Interviewer: The target is putative oocyte-secreted protein 1 homolog, from placental mammals: MKTILGFKGLFYLHSLIWTCAGDWSAIQVHCTQFWFFARIKPTIFYNLYVNPDEVFLGDGCHVTHVLPNVYYEFFYHPHDCGIVTQPLQEVLLLKTKIRYISRDSTVRSEMPLSCVVHKQKCQ

The starting binder is a nanobody: EVQLVESGGGLVQPGRSLTLSCAASGSTISNVVMGWYRQAPGKQRELVAAIFRGRTSYADSVKGRFTISRDNAKNSIYLQMNSLRPEDTALYYCAREPLRPFEETYWGQGTQVTVSS

This is the structural model for those sequences.
């Protein structure tokens, strides 16, 4: 899956260009069948500096770890946070989003995320 | 060179407990996902438990019975397996999973757990 996994950042970048104004260099996503990991910079949304309590995974999951002034991290089970599981022929596709909701709820942004879980690892 | 060495496997009766250990060398484990996987004969390797920064995730089949833990000072992870069942019989592997694209997962050689009457 090396070439295909290498393009998962490109898939997010294409979705970002069409659906939201975010910086894909500001995000890492990894997953397995039983955990989902995302790490974002506070500058992930164009022209915003988000605070940890203003950003959520999926349907409302909070940041799980703050690296001060560097990154916010999410680490959850794929059945959490409203993450959608879509079985495909040889892979499992996990779909979710990073949501920004300002404290007064007047500003909202989203960045769609997906992560490919290979049903059988290649060597 | 990163190396992972598992220990603590054995033959046990159903309902008993075992503790598996995995000692890592050649790199620290504090900032990566560490996991326990298992593979039974004729089946695919499956994740059992994972730990990252004190947060854990478990397969549904082991929730409430197994506990993963980490000791950064010993650069090691552990799997406490309670209430063992015959379906837990497998070769158990420790894994160091990178959080960067295109980096490879490192695997130990495995330790056998056999649960039989």
């Amino acid at each position: 899956m090396k070439t295909i996994l290498g393009f998962k950042g490109l898939f997010y970048l294409h979705s970002l260009i069409w659906t939201c104004a975010g910086d894909w260099s500001a995000i890492q996503v990894h997953c397995t069948q039983f955990w989902f990991f995302a790490r974002i910079k506070p500058t992930i949304f164009y022209n915003l500096y988000v605070n940890p309590d203003e950003v959520f995974l999926g349907d409302g999951c909070h940041v799980t770890h703050v690296l001060p002034n560097v990154y916010y991290e999410f680490f959850y089970h794929p059945h959490d946070c409203g993450i959608v599981t879509q079985p495909l022929q040889e892979v499992l596709l996990l779909k979710t989003k990073i949501r920004y909701i300002s404290r007064d709820s007047t500003v909202r942004s989203e960045m769609p995320l997906s992560c490919v879980v290979h049903k059988q690892k290649c060597q | 060179e990163v190396q992972l060495v598992e220990s603590g496997g054995g033959l046990v009766q159903p309902g008993r407990s075992l503790t598996l250990s995995c000692a890592a060398s050649g790199s620290t484990i504090s900032n990566v996902v560490m996991g326990w996987y298992r593979q039974a004969p004729g089946k695919q390797r499956e994740l059992v438990a994972a730990i990252f920064r004190g947060r854990t995730s478990y397969a549904d089949s082991v929730k409430g019975r197994f506990t993963i833990s980490r000791d950064n000072a010993k650069n090691s992870i552990y799997l406490q397996m309670n209430s063992l069942r015959p379906e837990d019989t497998a070769l158990y592997y420790c894994a160091r999973e990178p959080l960067r694209p295109f980096e490879e997962t490192y695997w130990g050689q495995g330790t056998q757990v056999t649960v039989s009457s």

Where do they meet?

Designer: Mostly on target strands bearing Trp35, Phe37, Glu73, Phe75 and Tyr76, with Phe34 and His77 in loops. Numbering is sequential along each chain. The structures are computed, and every binding verdict is a prediction from a modelled interface, not a measurement.

Interviewer: We begin with binder substitutions Val33Ala and Thr105Ile. Val33, in CDR1, rests on target Trp35; Thr105, in CDR3, has no steady contact. Is the pair an upgrade?

Designer: No, a predicted downgrade, with no reliable placement on the target. Alanine may be too short to cover Trp35. The start remains our reference, the design each round builds on.

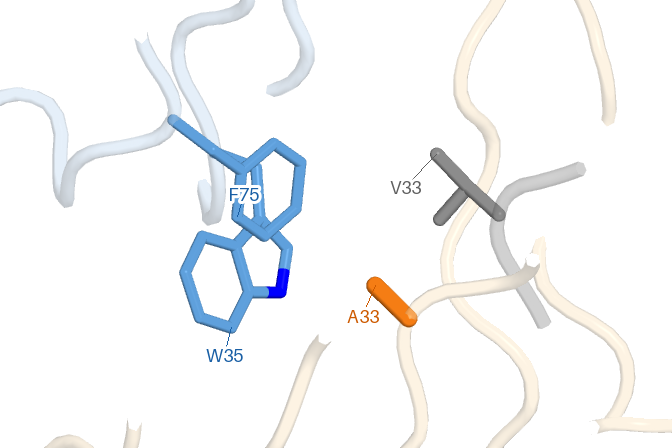
Val33Ala near target Trp35 and Phe75, with the old side chain gray, the new orange and target residues blue. Each close-up shows one of several predicted models, with close polar atoms joined by dashes; a bond that most other predictions lack is treated as absent in the text.

Interviewer: Binder Arg53, in CDR2, salt-bridges target Glu73; Leu99, in CDR3, touches target His30, Trp35 and Phe37. Suppose someone swaps in Arg53Tyr and Leu99Glu. Would that be an upgrade?

Designer: No, a large predicted downgrade, without a dependable pose. Losing the salt bridge and putting charge against aromatic rings could both hurt.

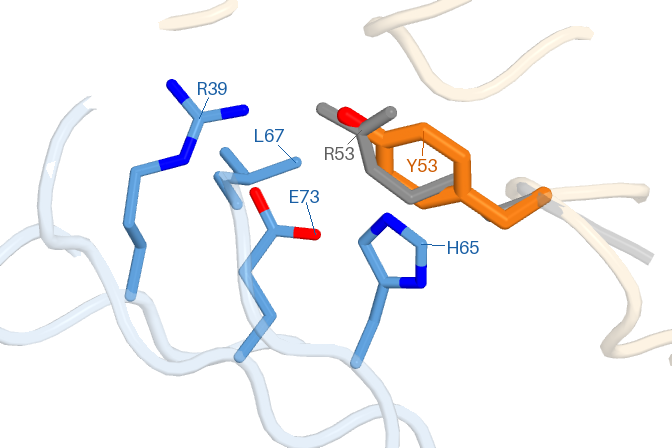
Arg53Tyr near target Arg39, His65 and Glu73.

Interviewer: Would Val33Ala, Glu104Pro and Thr105Ile together lose grip? Only Val33 has a steady partner, target Trp35.

Designer: Yes, predicted grip loosens greatly, and placement is uncertain. The added proline may constrain CDR3 unfavorably.

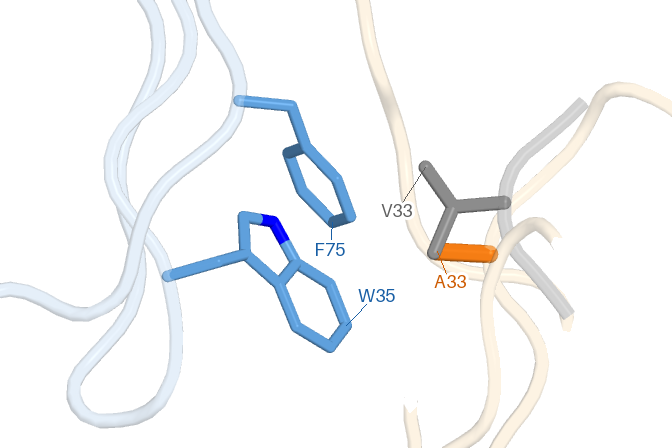
Val33Ala beside target Trp35 and Phe75.

Interviewer: In CDR2, Phe52 lies against target Phe37, Glu73 and Phe75, while Gly54 lacks a steady partner. Sort Phe52Tyr with Gly54Thr: stronger, weaker or no change?

Designer: Stronger in the prediction, so it becomes the reference. Tyr52 keeps that packing and adds hydrogen bonds to target Arg39 and Glu73, while binder Arg55 gains packing against target Phe75. The hydroxyl is the likely help, though Thr54, still without steady contact, could shape the loop.

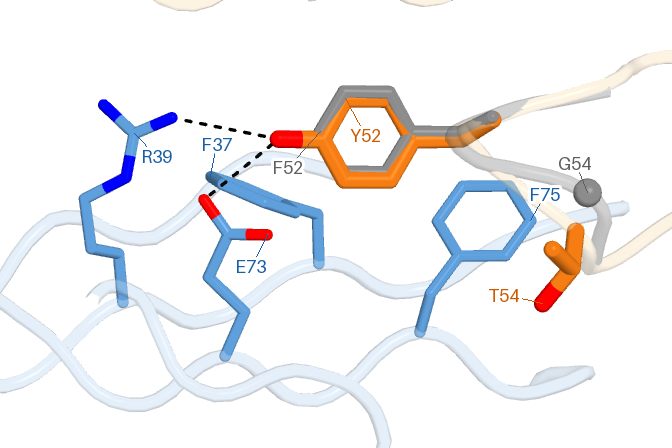
Phe52Tyr and Gly54Thr with target Phe37, Arg39, Glu73 and Phe75.

Interviewer: Binder Ser57 hydrogen-bonds to target Phe34's backbone. Leu99 touches target His30 and Phe37, and both it and Arg100 make backbone hydrogen bonds to His30. Is Ser57Phe with Leu99Val and Arg100Thr an upgrade?

Designer: Yes, a predicted upgrade, and the new reference. The pose shifts: Phe57 meets target Trp35, Phe75, Tyr76 and His77, Val99 keeps Phe37, and Thr100 only grazes the surface. Binder Tyr37 reaches target Phe34 and binder Glu97 hydrogen-bonds to Trp35, though Tyr52 loses its Arg39 bond. Broader packing may outweigh the lost bonds, but no substitution earns the credit alone.

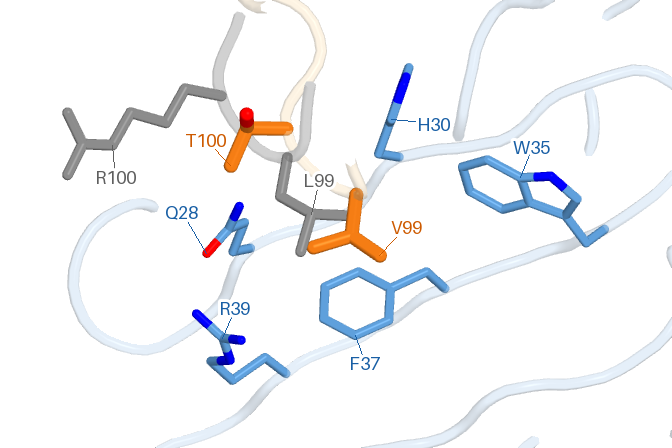
Leu99Val and Arg100Thr near target Gln28, His30 and Phe37.

Interviewer: Suppose we swap in Val33Leu, Phe57Gln and Thr100Ser, altering that Phe57 packing, Thr100's light contact and Val33's hold on target Trp35 and Phe75. An upgrade?

Designer: No, a steep computed downgrade. Leu33 keeps both partners and Ser100 stays peripheral, but Gln57 loses Trp35 and Tyr76, and Glu97's hydrogen bond disappears. A polar amide probably suits this aromatic patch poorly.

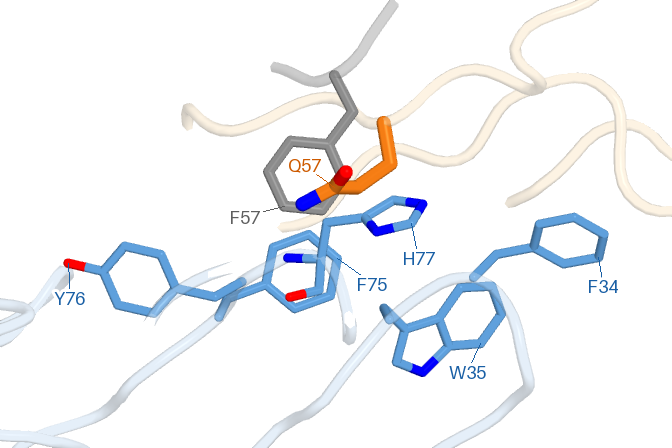
Phe57Gln among target Trp35, Phe75, Tyr76 and His77.

Interviewer: Tyr52Phe and Arg53Gly replace two binder residues bonded to target Glu73. Would that variant lose grip?

Designer: Yes, its expected grip loosens sharply. No trustworthy pose emerges, but removing both hydroxyl and charge plausibly leaves Glu73 unpartnered.

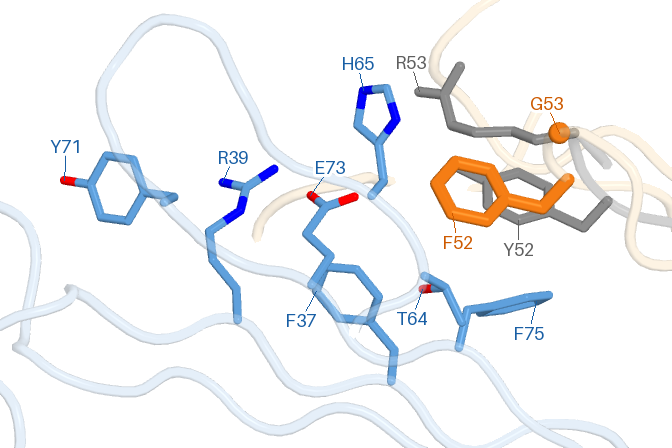
Tyr52Phe and Arg53Gly near target Phe37, His65 and Glu73.

Interviewer: Binder Val33 and Glu97 contact target Trp35, and Val99 touches target Phe37. Which bin for Val33Ala, Glu97Asp and Val99Arg: stronger, weaker or unchanged?

Designer: Much weaker, by prediction, with placement unresolved. The shorter side chains may miss Trp35, and arginine may be repelled by target Arg39.

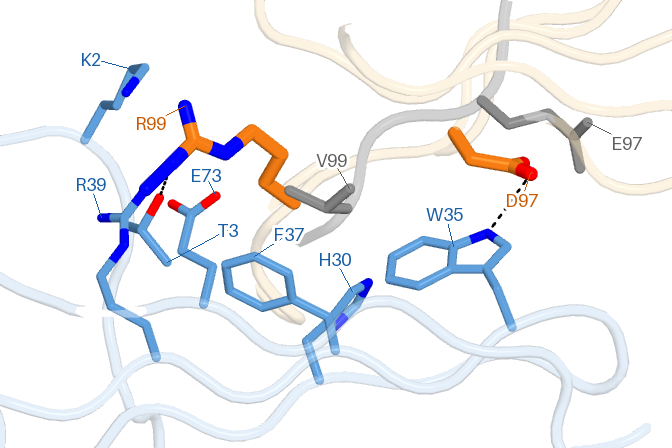
Val99Arg and Glu97Asp with target Trp35, Phe37 and Arg39.

Interviewer: Is Val33Phe with Arg55His an upgrade? Val33 sits on target Trp35 and Phe75; Arg55 lies along target Thr64, Phe75 and Tyr76, hydrogen-bonding to Phe75's backbone.

Designer: No, a major predicted downgrade. There is no settled pose to inspect, but histidine probably lacks arginine's reach.

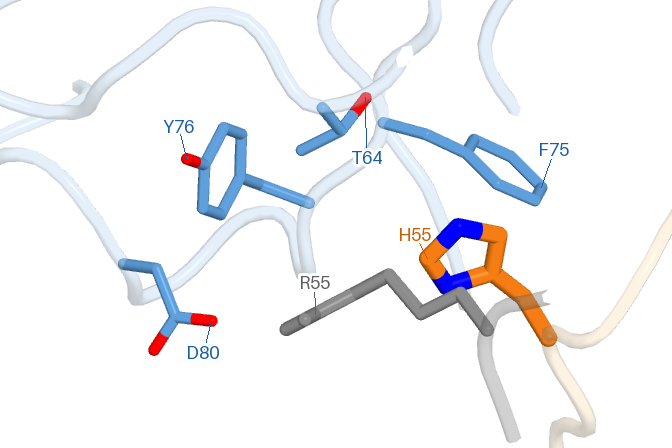
Arg55His near target Thr64, Phe75 and Tyr76.

Interviewer: Suppose Tyr52Phe comes with Pro101Asn. Tyr52 hydrogen-bonds to target Glu73, and Pro101 brushes target His30. Would binding improve?

Designer: No, a modelled downgrade. Phe52 retains target Phe37 and Phe75 but loses Glu73, Asn101 still only brushes His30, and Glu97's bond to Trp35 goes. This again suggests the hydroxyl matters, without isolating it.

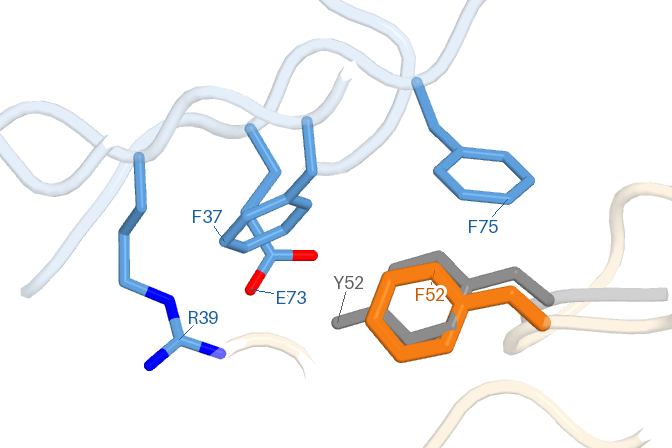
Tyr52Phe among target Phe37, Arg39, Glu73 and Phe75.

Interviewer: Binder Arg53 contacts target His65 and Glu73, and Phe57 covers the aromatic patch. Would Arg53Lys with Phe57Leu lose grip?

Designer: No, predicted grip tightens greatly, making this the reference. Lys53 keeps His65 and the salt bridge, adding a hydrogen bond to target Tyr71. Leu57 gives up Trp35 but holds Phe75, Tyr76 and His77, and binder Tyr58 gains a backbone hydrogen bond to His77. Either smaller side chain may allow a closer fit.

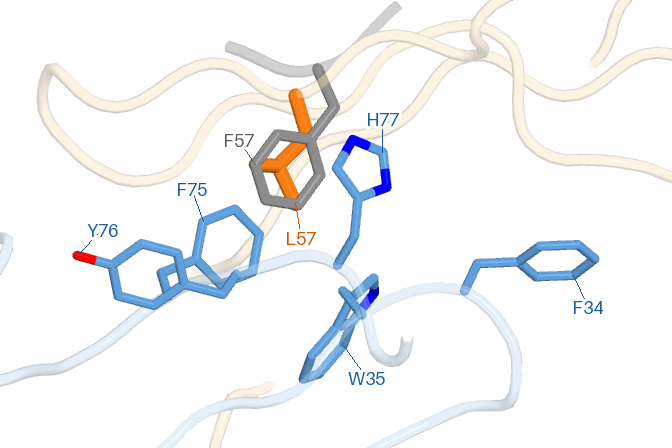
Phe57Leu beside target Trp35, Phe75, Tyr76 and His77.

Interviewer: Sort Val33Phe with Lys53Tyr: stronger, weaker or unchanged? Val33 touches target Trp35 and Phe75; Lys53 bonds to target Tyr71 and Glu73.

Designer: Weaker, as modelled. Phe33 adds target Phe37, and Tyr53 rests on target His65 and Leu67, but both lysine bonds vanish. Extra packing apparently cannot replace them.

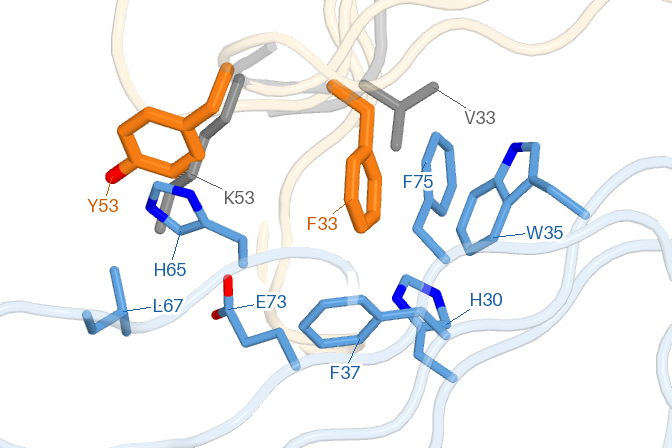
Val33Phe and Lys53Tyr with target Trp35, Phe37, His65, Leu67 and Glu73.

Interviewer: Is Val33Leu with Pro98Ile and Thr100Asn an upgrade? Val33 has its aromatic partners, while Pro98 and Thr100 skim the target around His30.

Designer: No, a large predicted downgrade. Leu33 keeps those partners and the others remain marginal, so the contacts don't explain it.

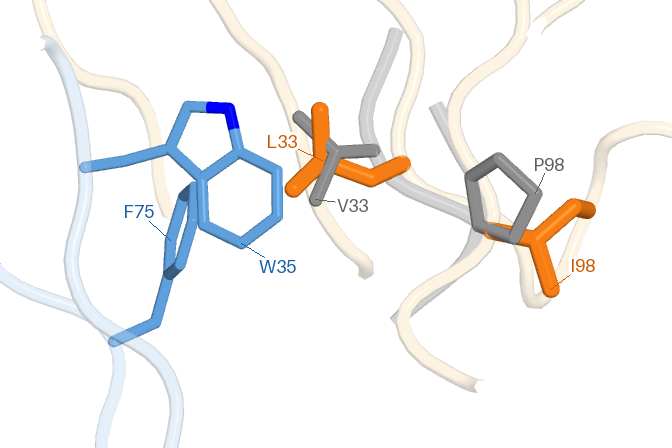
Val33Leu and Pro98Ile near target Trp35 and Phe75.

Interviewer: Suppose someone swaps in Lys53Ser, Arg55Phe and Thr100His. The old residues respectively salt-bridge target Glu73, bond to Phe75's backbone and graze Gln28. An upgrade?

Designer: No, a severe computed downgrade. His100 hydrogen-bonds to Gln28, but Ser53 hardly reaches target His65 and Phe55 keeps only target Thr64. The CDR2 losses probably dominate.

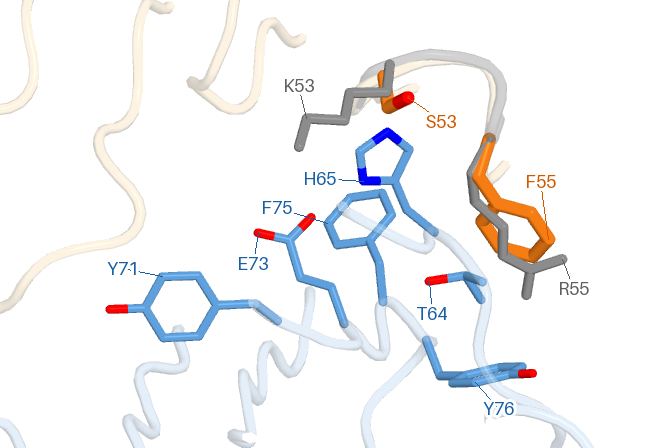
Arg55Phe and Lys53Ser near target Thr64, His65, Glu73 and Phe75.

Interviewer: In this reference, binder Tyr52 hydrogen-bonds to target Arg39 and Glu73, and Tyr58's backbone to target His77. Would Tyr52Asn with Tyr58Trp lose grip?

Designer: Yes, predicted grip loosens greatly, with no convincing placement. Asparagine probably cannot replace the ring's packing and reach, though tryptophan's bulk could contribute.

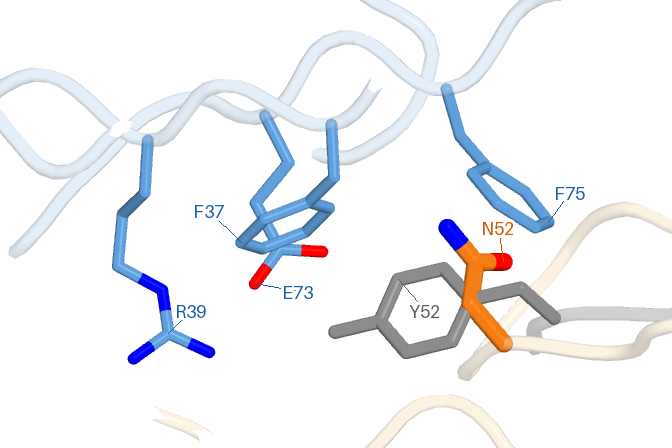
Tyr52Asn among target Phe37, Arg39, Glu73 and Phe75.

Interviewer: Binder Leu57 contacts target Phe75, Tyr76 and His77; Pro101 now rests on target His30. Is Leu57Ser with Pro101Asn stronger, weaker or unchanged?

Designer: Far weaker in the prediction. Ser57 bonds to target Phe34's backbone instead of covering the patch, and Asn101 scarcely meets His30. Binder Tyr37's packing and the Tyr58 and Glu97 hydrogen bonds also go, suggesting that the replaced residues help seat the wider interface.

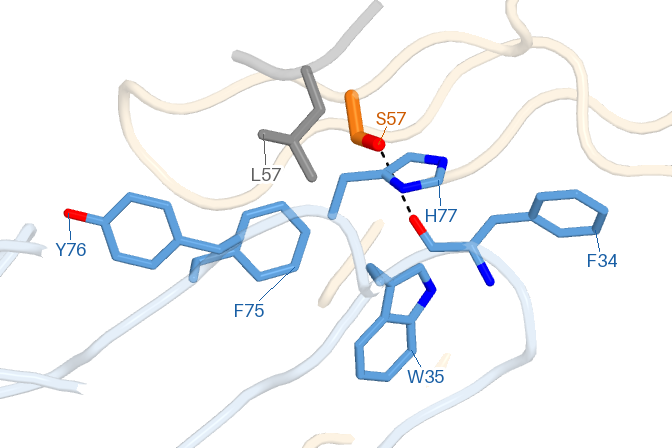
Leu57Ser near target Phe34, Phe75, Tyr76 and His77.

Interviewer: Which design comes out best?

Designer: The one carrying Phe52Tyr, Arg53Lys, Gly54Thr, Ser57Leu, Leu99Val and Arg100Thr, with a confidently modelled interface and far better predicted binding than the start: EVQLVESGGGLVQPGRSLTLSCAASGSTISNVVMGWYRQAPGKQRELVAAIYKTRTLYADSVKGRFTISRDNAKNSIYLQMNSLRPEDTALYYCAREPVTPFEETYWGQGTQVTVSS

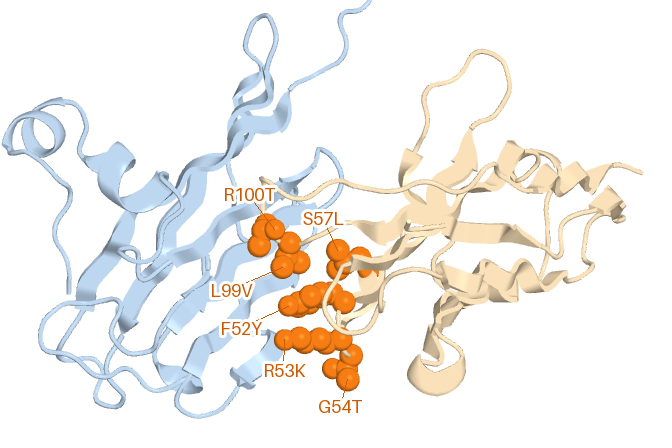
The final complex, with the target pale blue, the binder pale orange and side chains differing from the start as orange spheres.

Interviewer: What does this target want from a binder?

Designer: The predictions favor an interface carried by CDR2: tyrosine at 52 for ring packing and hydrogen bonds, lysine at 53 to pair with target Glu73, arginine at 55 to reach target Phe75's backbone, and a hydrophobic residue such as leucine at 57. In support, binder Val33 and Glu97 hold target Trp35, Val99 meets target Phe37, Pro101 meets target His30, and framework Tyr37 and Leu47 cover target Phe34.

They disfavor stripping Glu73 of partners, polar residues at binder position 57, charge at 99, and shrinking or enlarging Val33. Because the substitutions come in groups, each of these preferences remains an inference.